The binder covers a patch of a HesB-like domain-containing protein from Nitratidesulfovibrio where a glutamate-bearing helix lies beside several strands and their connecting loops. It is a nanobody (VHH), and it reaches this surface mainly through CDR2 and CDR3. All structures and binding outcomes here are computed, not measured.

Target sequence: MIILEHDARGILEEYFSENPQSPIRIYVSPRGSKGPHLVLGPDEPTERDHVMQVEGYTFCISQRLAQQVGAVRIRARNAGFEVVSERPLSARTSDAS

Starting binder: QVQLVESGGGVVQPGRSLRLSCAASGFTFSDDNMGWYRQAPGKQRELVAYIRSKSGTGRYADSVKGRFTISRDNSKNTMYLQMNSLKPEDTAVYYCARFNEFNIEDTYWGQGTQVTVSS

This is the structural model for those sequences.
């Protein structure tokens, strides 16, 4: 389940006013100073994704990641997206390897 | 290597103007969103203004609308912030930033330039 907050929808509208329409993937970013976190990006779905329509936008997330994190909330922070999940990215992510 | 170098800060009296510059290198300037953020002592860093890479549209925090103007010159890889009618509450370190709305944690920051508005 994906929840798109009002302020985040505004950022998507601005982005797509300047860029071709595209599905949006939810995925794990490479490590930053705060460790792994969920982010968005334009991408095409694969057969291993859950695909959802939310307020006229197509979102995709890998089935494995969706199972791991549960529901996803997309909100605005400053001029960008903040992606928050029901379950945190676990200690079972690749950090231990 | 991405570098952002701010300049143009200083001490001014209320009601006066300053123009900040941010010289950018190490990336394709025209492809990225650029912005100005500020941080007063004891406060969180806040967005002041940003300019979108493709449209060139400027967006502003409510506290600066009508007083500040963001612009950029892609031929010089430089972003500007024209600050008019300055107030004491504008006193802060001003940071240039390059950011991607899809991954705000990958924002690149300059070292900052001090702006002090006092009588």
């Amino acid at each position: 389940m994906i929840i798109l907050e009002h302020d985040a929808r505004g950022i998507l509208e601005e982005y797509f006013s300047e860029n071709p329409q595209s599905p949006i993937r939810i995925y794990v970013s490479p490590r930053g100073s705060k460790g792994p976190h969920l982010v968005l990006g334009p991408d095409e779905p694969t057969e291993r994704d859950h695909v959802m329509q939310v307020e006229g936008y197509t979102f995709c997330i890998s089935q494995r990641l969706a199972q791991q994190v549960g529901a996803v909330r997309i909100r605005a922070r400053n001029a960008g997206f903040e992606v928050v999940s029901e379950r945190p990215l676990s200690a079972r992510t690749s950090d231990a390897s | 290597q991405v570098q952002l170098v701010e300049s143009g800060g200083g001490v001014v009296q209320p009601g006066r103007s300053l123009r900040l510059s941010c010289a950018a290198s190490g990336f394709t300037f025209s492809d990225d969103n650029m912005g100005w953020y500020r941080q007063a002592p004891g406060k969180q860093r806040e967005l002041v203004a940003y300019i979108r890479s493709k449209s060139g549209t400027g967006r502003y925090a409510d506290s600066v609308k009508g007083r500040f103007t963001i612009s950029r010159d892609n031929s010089k890889n430089t972003m500007y912030l024209q600050m008019n009618s300055l107030k004491p509450e504008d006193t802060a370190v001003y940071y240039c930033a390059r950011f991607n709305e899809f991954n705000i944690e990958d924002t690149y920051w300059g070292q900052g330039t001090q702006v002090t508005v006092s009588s």

Numbering runs sequentially along each chain, without an antibody scheme. Every replacement is made in the template, meaning the best binder so far.

### Step 1: G58A and E101V

In the binder, G58 of CDR2 has no steady contact, while E101 of CDR3 rests against target I11 and shares a backbone hydrogen bond with target F81. Against the template, the pair is predicted to make a far poorer binder. No reliable pose emerges, and neither replacement can be blamed separately.

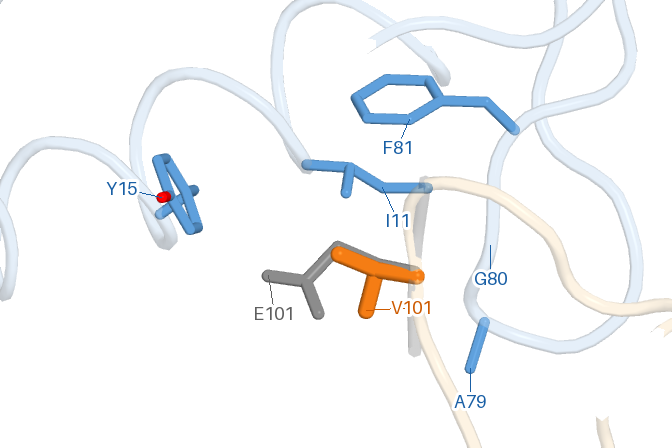
E101V near target I11, Y15 and F81, with the old side chain gray, the new one orange and target residues blue. Only one of the repeated predictions is pictured each time, with dashes for its possible hydrogen bonds; a bond that most other predictions lack is treated as absent in the text.

### Step 2: E101W

Tryptophan alone replaces the glutamate beside target I11 and F81. Predicted binding strength shrinks. The variant has no dependable placement; the indole may be too bulky, or the lost charge may matter.

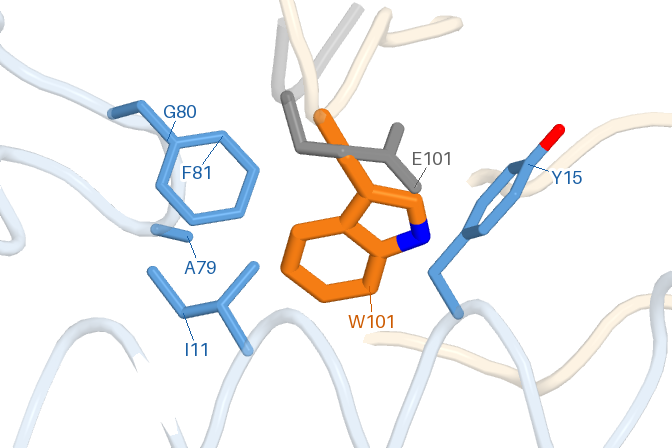
E101W beside target I11, Y15 and F81.

### Step 3: E101Y

Tyrosine takes the same position, where glutamate meets target I11 and F81. The computed verdict is a greatly impaired binder. The pose is again uncertain, and a ring with a polar tip is apparently no substitute for the carboxylate.

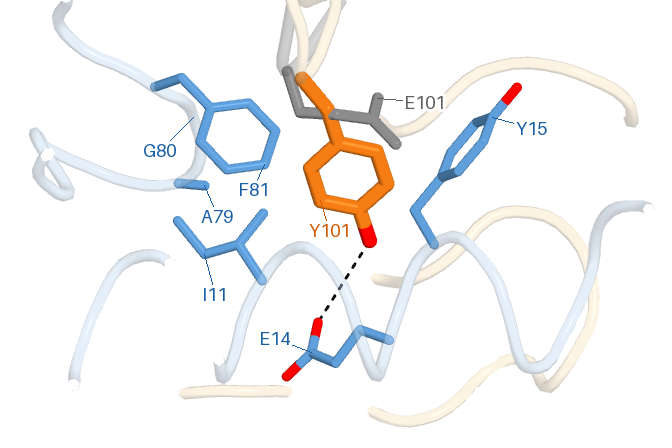
E101Y with target I11, E14, Y15 and F81.

### Step 4: N103F

Binder N103 in CDR3 hydrogen-bonds to target H37 and leans on target V39. Phenylalanine here is predicted to leave the binder far worse than the template. No convincing complex forms. The ring cannot keep that hydrogen bond, so the site plausibly prefers something small and polar.

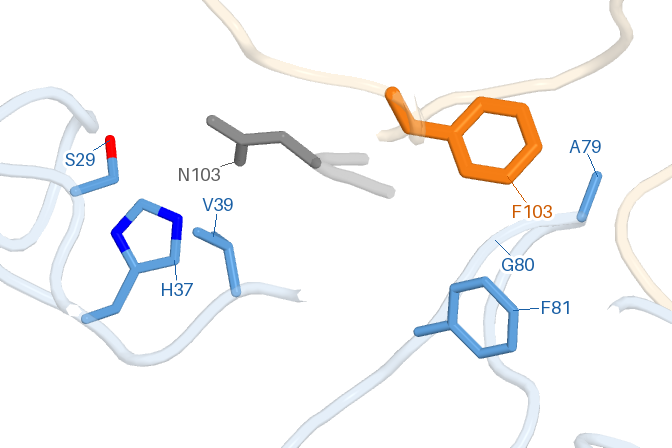
N103F near target S29, H37 and V39.

### Step 5: F99L and N103D

Both replacements fall in CDR3, where F99 contacts target A79 and N103 contacts target H37 and V39. Modelled binding strength grows greatly, and this variant becomes the template.

Binder L99 only grazes target N78 and A79. D103 keeps the asparagine's contacts and also packs against target H37. Elsewhere, the binder's framework Y37 gains a hydrogen bond to the target N78 backbone, its I104 settles onto target R77 and G80, and its E101 leaves target I11. An acid may suit the histidine, and a smaller residue at 99 may let the loop reseat, but the credit cannot be divided.

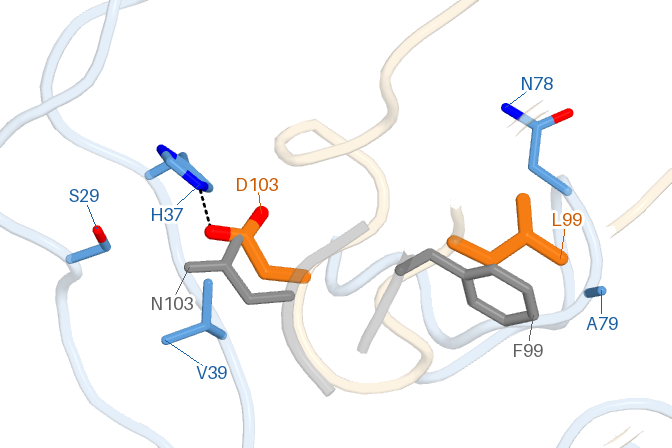
N103D and F99L with target H37, V39, N78 and A79.

### Step 6: T57I

Binder T57 sits in CDR2 without a lasting target contact. With isoleucine, the predicted verdict is an improved binder, so the replacement is carried forward. I57 makes no steady contact either, and the contacts do not explain the gain.

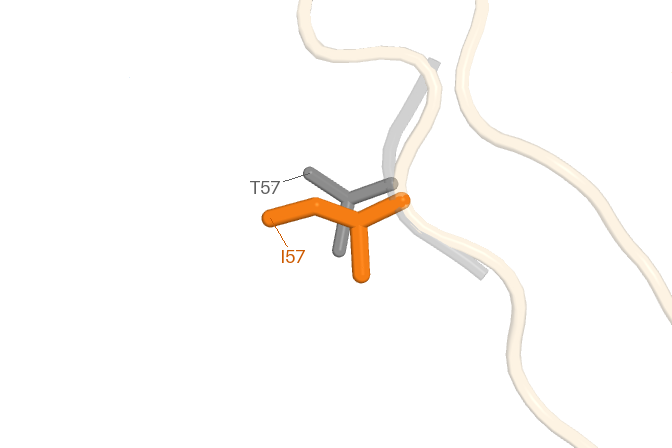
T57I, with no target residue near enough to draw.

### Step 7: L99V

Valine shortens the CDR3 leucine that brushes target A79. Compared with the template, it is expected to give a poorer binder. V99 makes the same faint contact, leaving the cause unclear, though branching close to the backbone might alter the loop's shape.

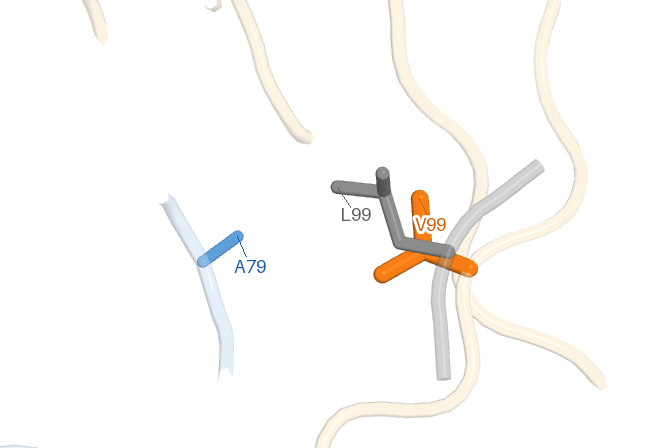
L99V next to target A79.

### Step 8: R52L

Binder R52 in CDR2 lies against target E14 and E18, forming salt bridges with both. With leucine, predicted binding strength falls sharply. L52 still touches target E14, but the bridges vanish, as does the hydrogen bond from binder K54 to target N19. This acidic helix face probably needs a positive partner.

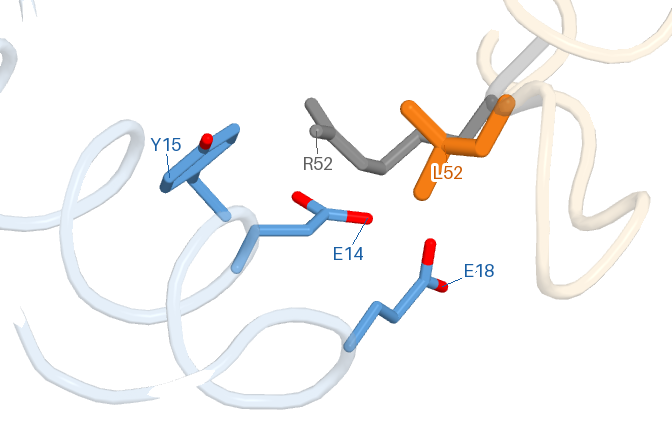
R52L facing target E14, Y15 and E18.

### Step 9: S55Y and D103F

Binder S55 in CDR2 hydrogen-bonds to target E18, and binder D103 engages target H37 and V39. The modelled verdict on two aromatic replacements is a severely impaired binder. There is no trustworthy pose. The result agrees with step 4, although the tyrosine may contribute too.

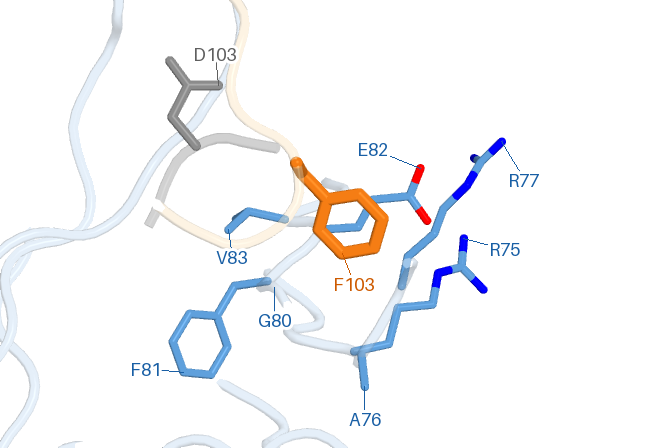
D103F, laid onto the earlier design's pose, with target R77, G80, F81 and E82.

### Step 10: I104M

Binder I104 in CDR3 lies across target R77, G80, F81 and E82. Methionine is predicted to leave the binder about unchanged, and the template keeps isoleucine. M104 contacts target A79 and G80, while binder Y37 loses its hydrogen bond to target N78. The site seems to tolerate some repacking by a flexible hydrophobic chain.

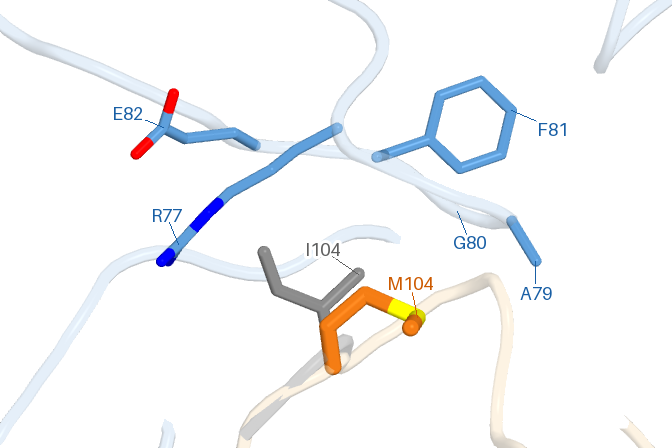
I104M among target R77, A79, G80, F81 and E82.

### Step 11: K54R and F102V

Binder K54 in CDR2 hydrogen-bonds to target N19 and the E18 backbone. Binder F102 in CDR3 nestles among target Y15, L40, G41, P42 and F81, pairing backbones with L40. For this variant, computed binding strength drops steeply. It finds no reliable pose. Valine probably cannot fill the ring's space, but K54R is not tested separately.

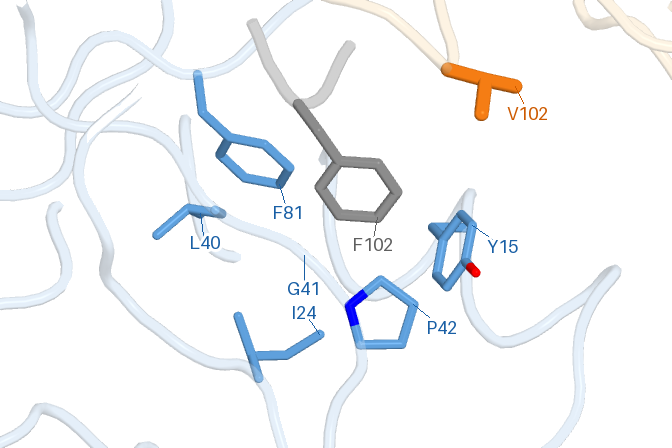
F102V, laid onto the earlier design's pose, amid target Y15, L40, P42 and F81.

### Step 12: E101M

Methionine replaces binder E101, whose only steady contact is now the backbone bond with target F81. The predicted verdict is a heavily impaired binder. M101 keeps that bond and adds packing against target Y15 and F81. However, hydrogen bonds from binder Y50 to target E14 and binder F102 to target L40 disappear, suggesting that the added packing disturbs its neighbours.

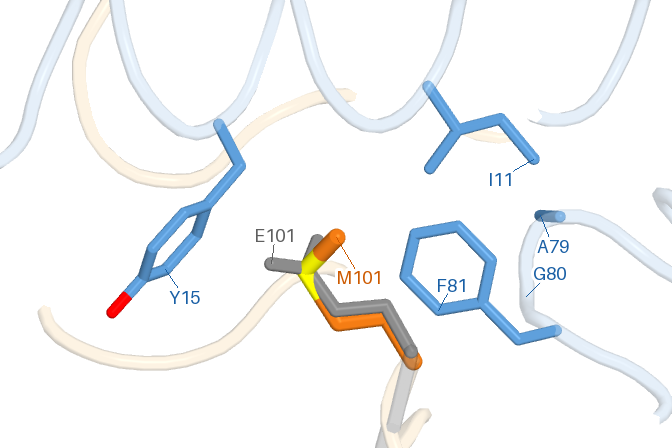
E101M near target I11, Y15 and F81.

### Step 13: S53D and S55P

Of these CDR2 serines, S53 has no steady contact and S55 hydrogen-bonds to target E18. Against the template, the replacements are predicted to give a much poorer binder. Its placement is uncertain. Proline lacks both the hydroxyl and the backbone NH, while aspartate brings negative charge toward an acidic helix; either could be responsible.

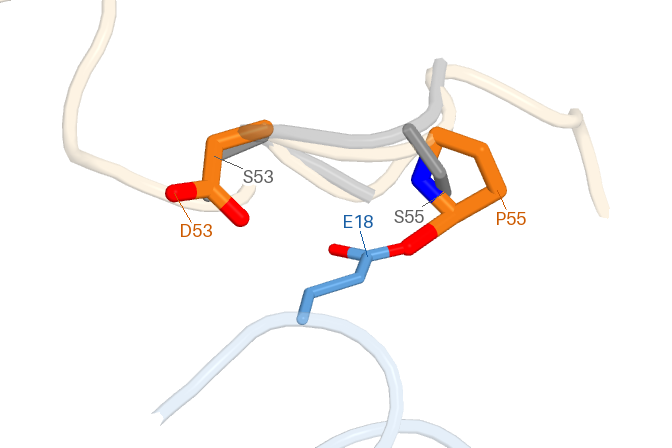
S55P and S53D with target E18.

### Step 14: R52H and D103L

Binder R52 bridges to target E14 and E18, and binder D103 hydrogen-bonds to target H37. With both replaced, expected binding strength shrinks greatly. No dependable pose remains. Histidine is shorter and mostly neutral, and leucine's side chain cannot hydrogen-bond, so both polar anchors may suffer.

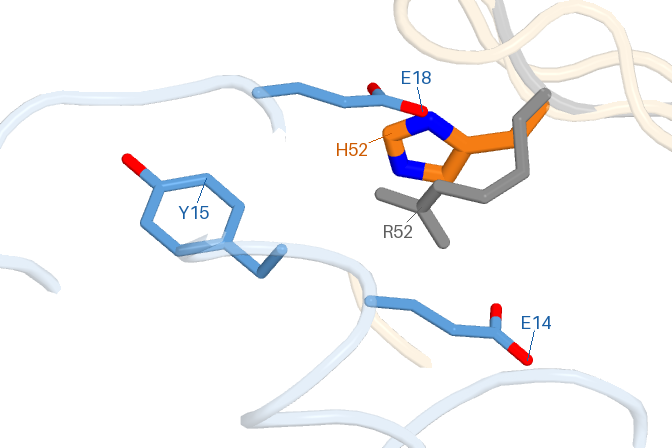
R52H, laid onto the earlier design's pose, opposite target E14, Y15 and E18.

### Step 15: R59H

Binder R59 in CDR2 touches target E14 and forms a salt bridge with it. The computed verdict for histidine is an improved binder, which becomes the template. H59 rests against and hydrogen-bonds to target E14, while binder Y50 loses its bond to that residue. With binder R52 already supplying charge, a compact partner may fit better here.

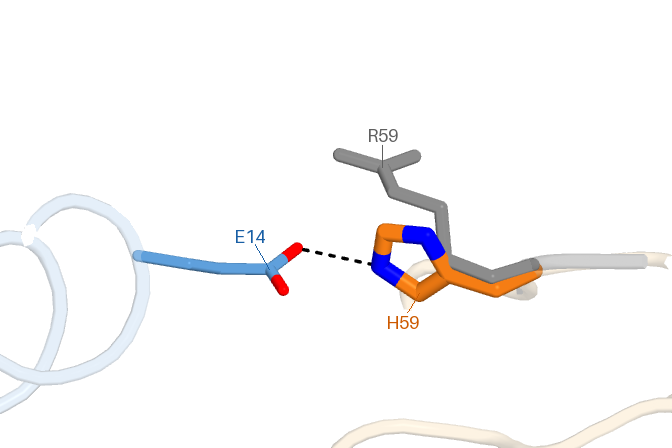
R59H beside target E14.

### Step 16: E101Y and I104P

Binder E101 pairs backbones with target F81, and binder I104 lies on target R77, G80 and E82. These replacements are predicted to leave the binder far poorer than the template.

Y101 keeps the backbone bond, contacts target I11, E14, Y15 and F81, and hydrogen-bonds to E14. P104 touches target G80 and F81. Binder Y50 and E105 gain hydrogen bonds to target E14 and S33 respectively, while binder H59 loses its packing on E14. These contacts do not explain the loss, though it echoes step 3 and proline may strain the loop.

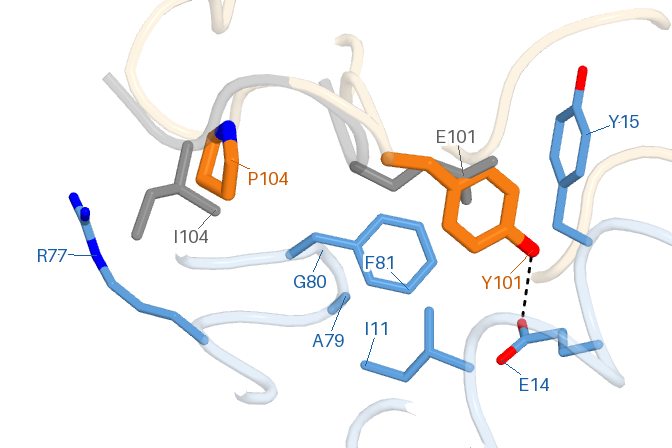
E101Y and I104P with target I11, E14, Y15, G80 and F81.

### What this target wants

The best design carries T57I, R59H, F99L and N103D. It has a confidently modelled interface and is predicted to bind far better than the start.

Final binder: QVQLVESGGGVVQPGRSLRLSCAASGFTFSDDNMGWYRQAPGKQRELVAYIRSKSGIGHYADSVKGRFTISRDNSKNTMYLQMNSLKPEDTAVYYCARLNEFDIEDTYWGQGTQVTVSS

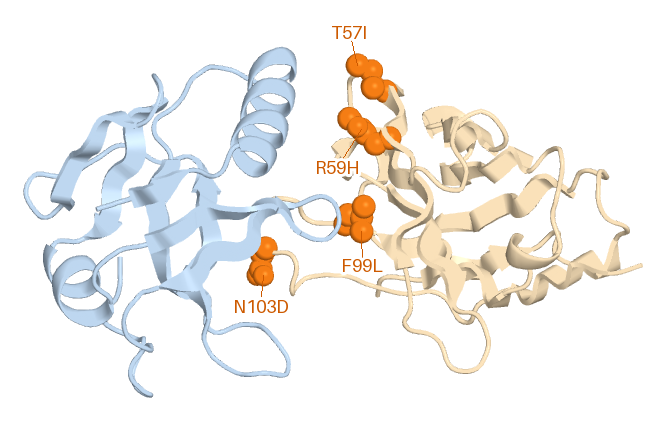
The whole final complex, with the target pale blue, the binder pale orange and side chains that differ from the start as orange spheres.

Along the target helix, the predictions favor arginine at binder 52 bridging target E14 and E18, and histidine at 59 bonding to target E14. Binder K54 and S55 add hydrogen bonds to target N19 and E18. In CDR3, the favored design has glutamate at 101 and phenylalanine at 102, their backbones paired with target strands. A small polar residue at 103 faces target H37, and isoleucine or methionine serves at 104. Isoleucine at 57 and leucine at 99 are favored despite little or no contact.

The predictions argue against removing the charge at binder 52 or putting bulky hydrophobic residues at 101 or 103, even where they add contacts. Shrinking 102, enlarging 55, and proline at 55 or 104 also look risky, though each appears only alongside another replacement.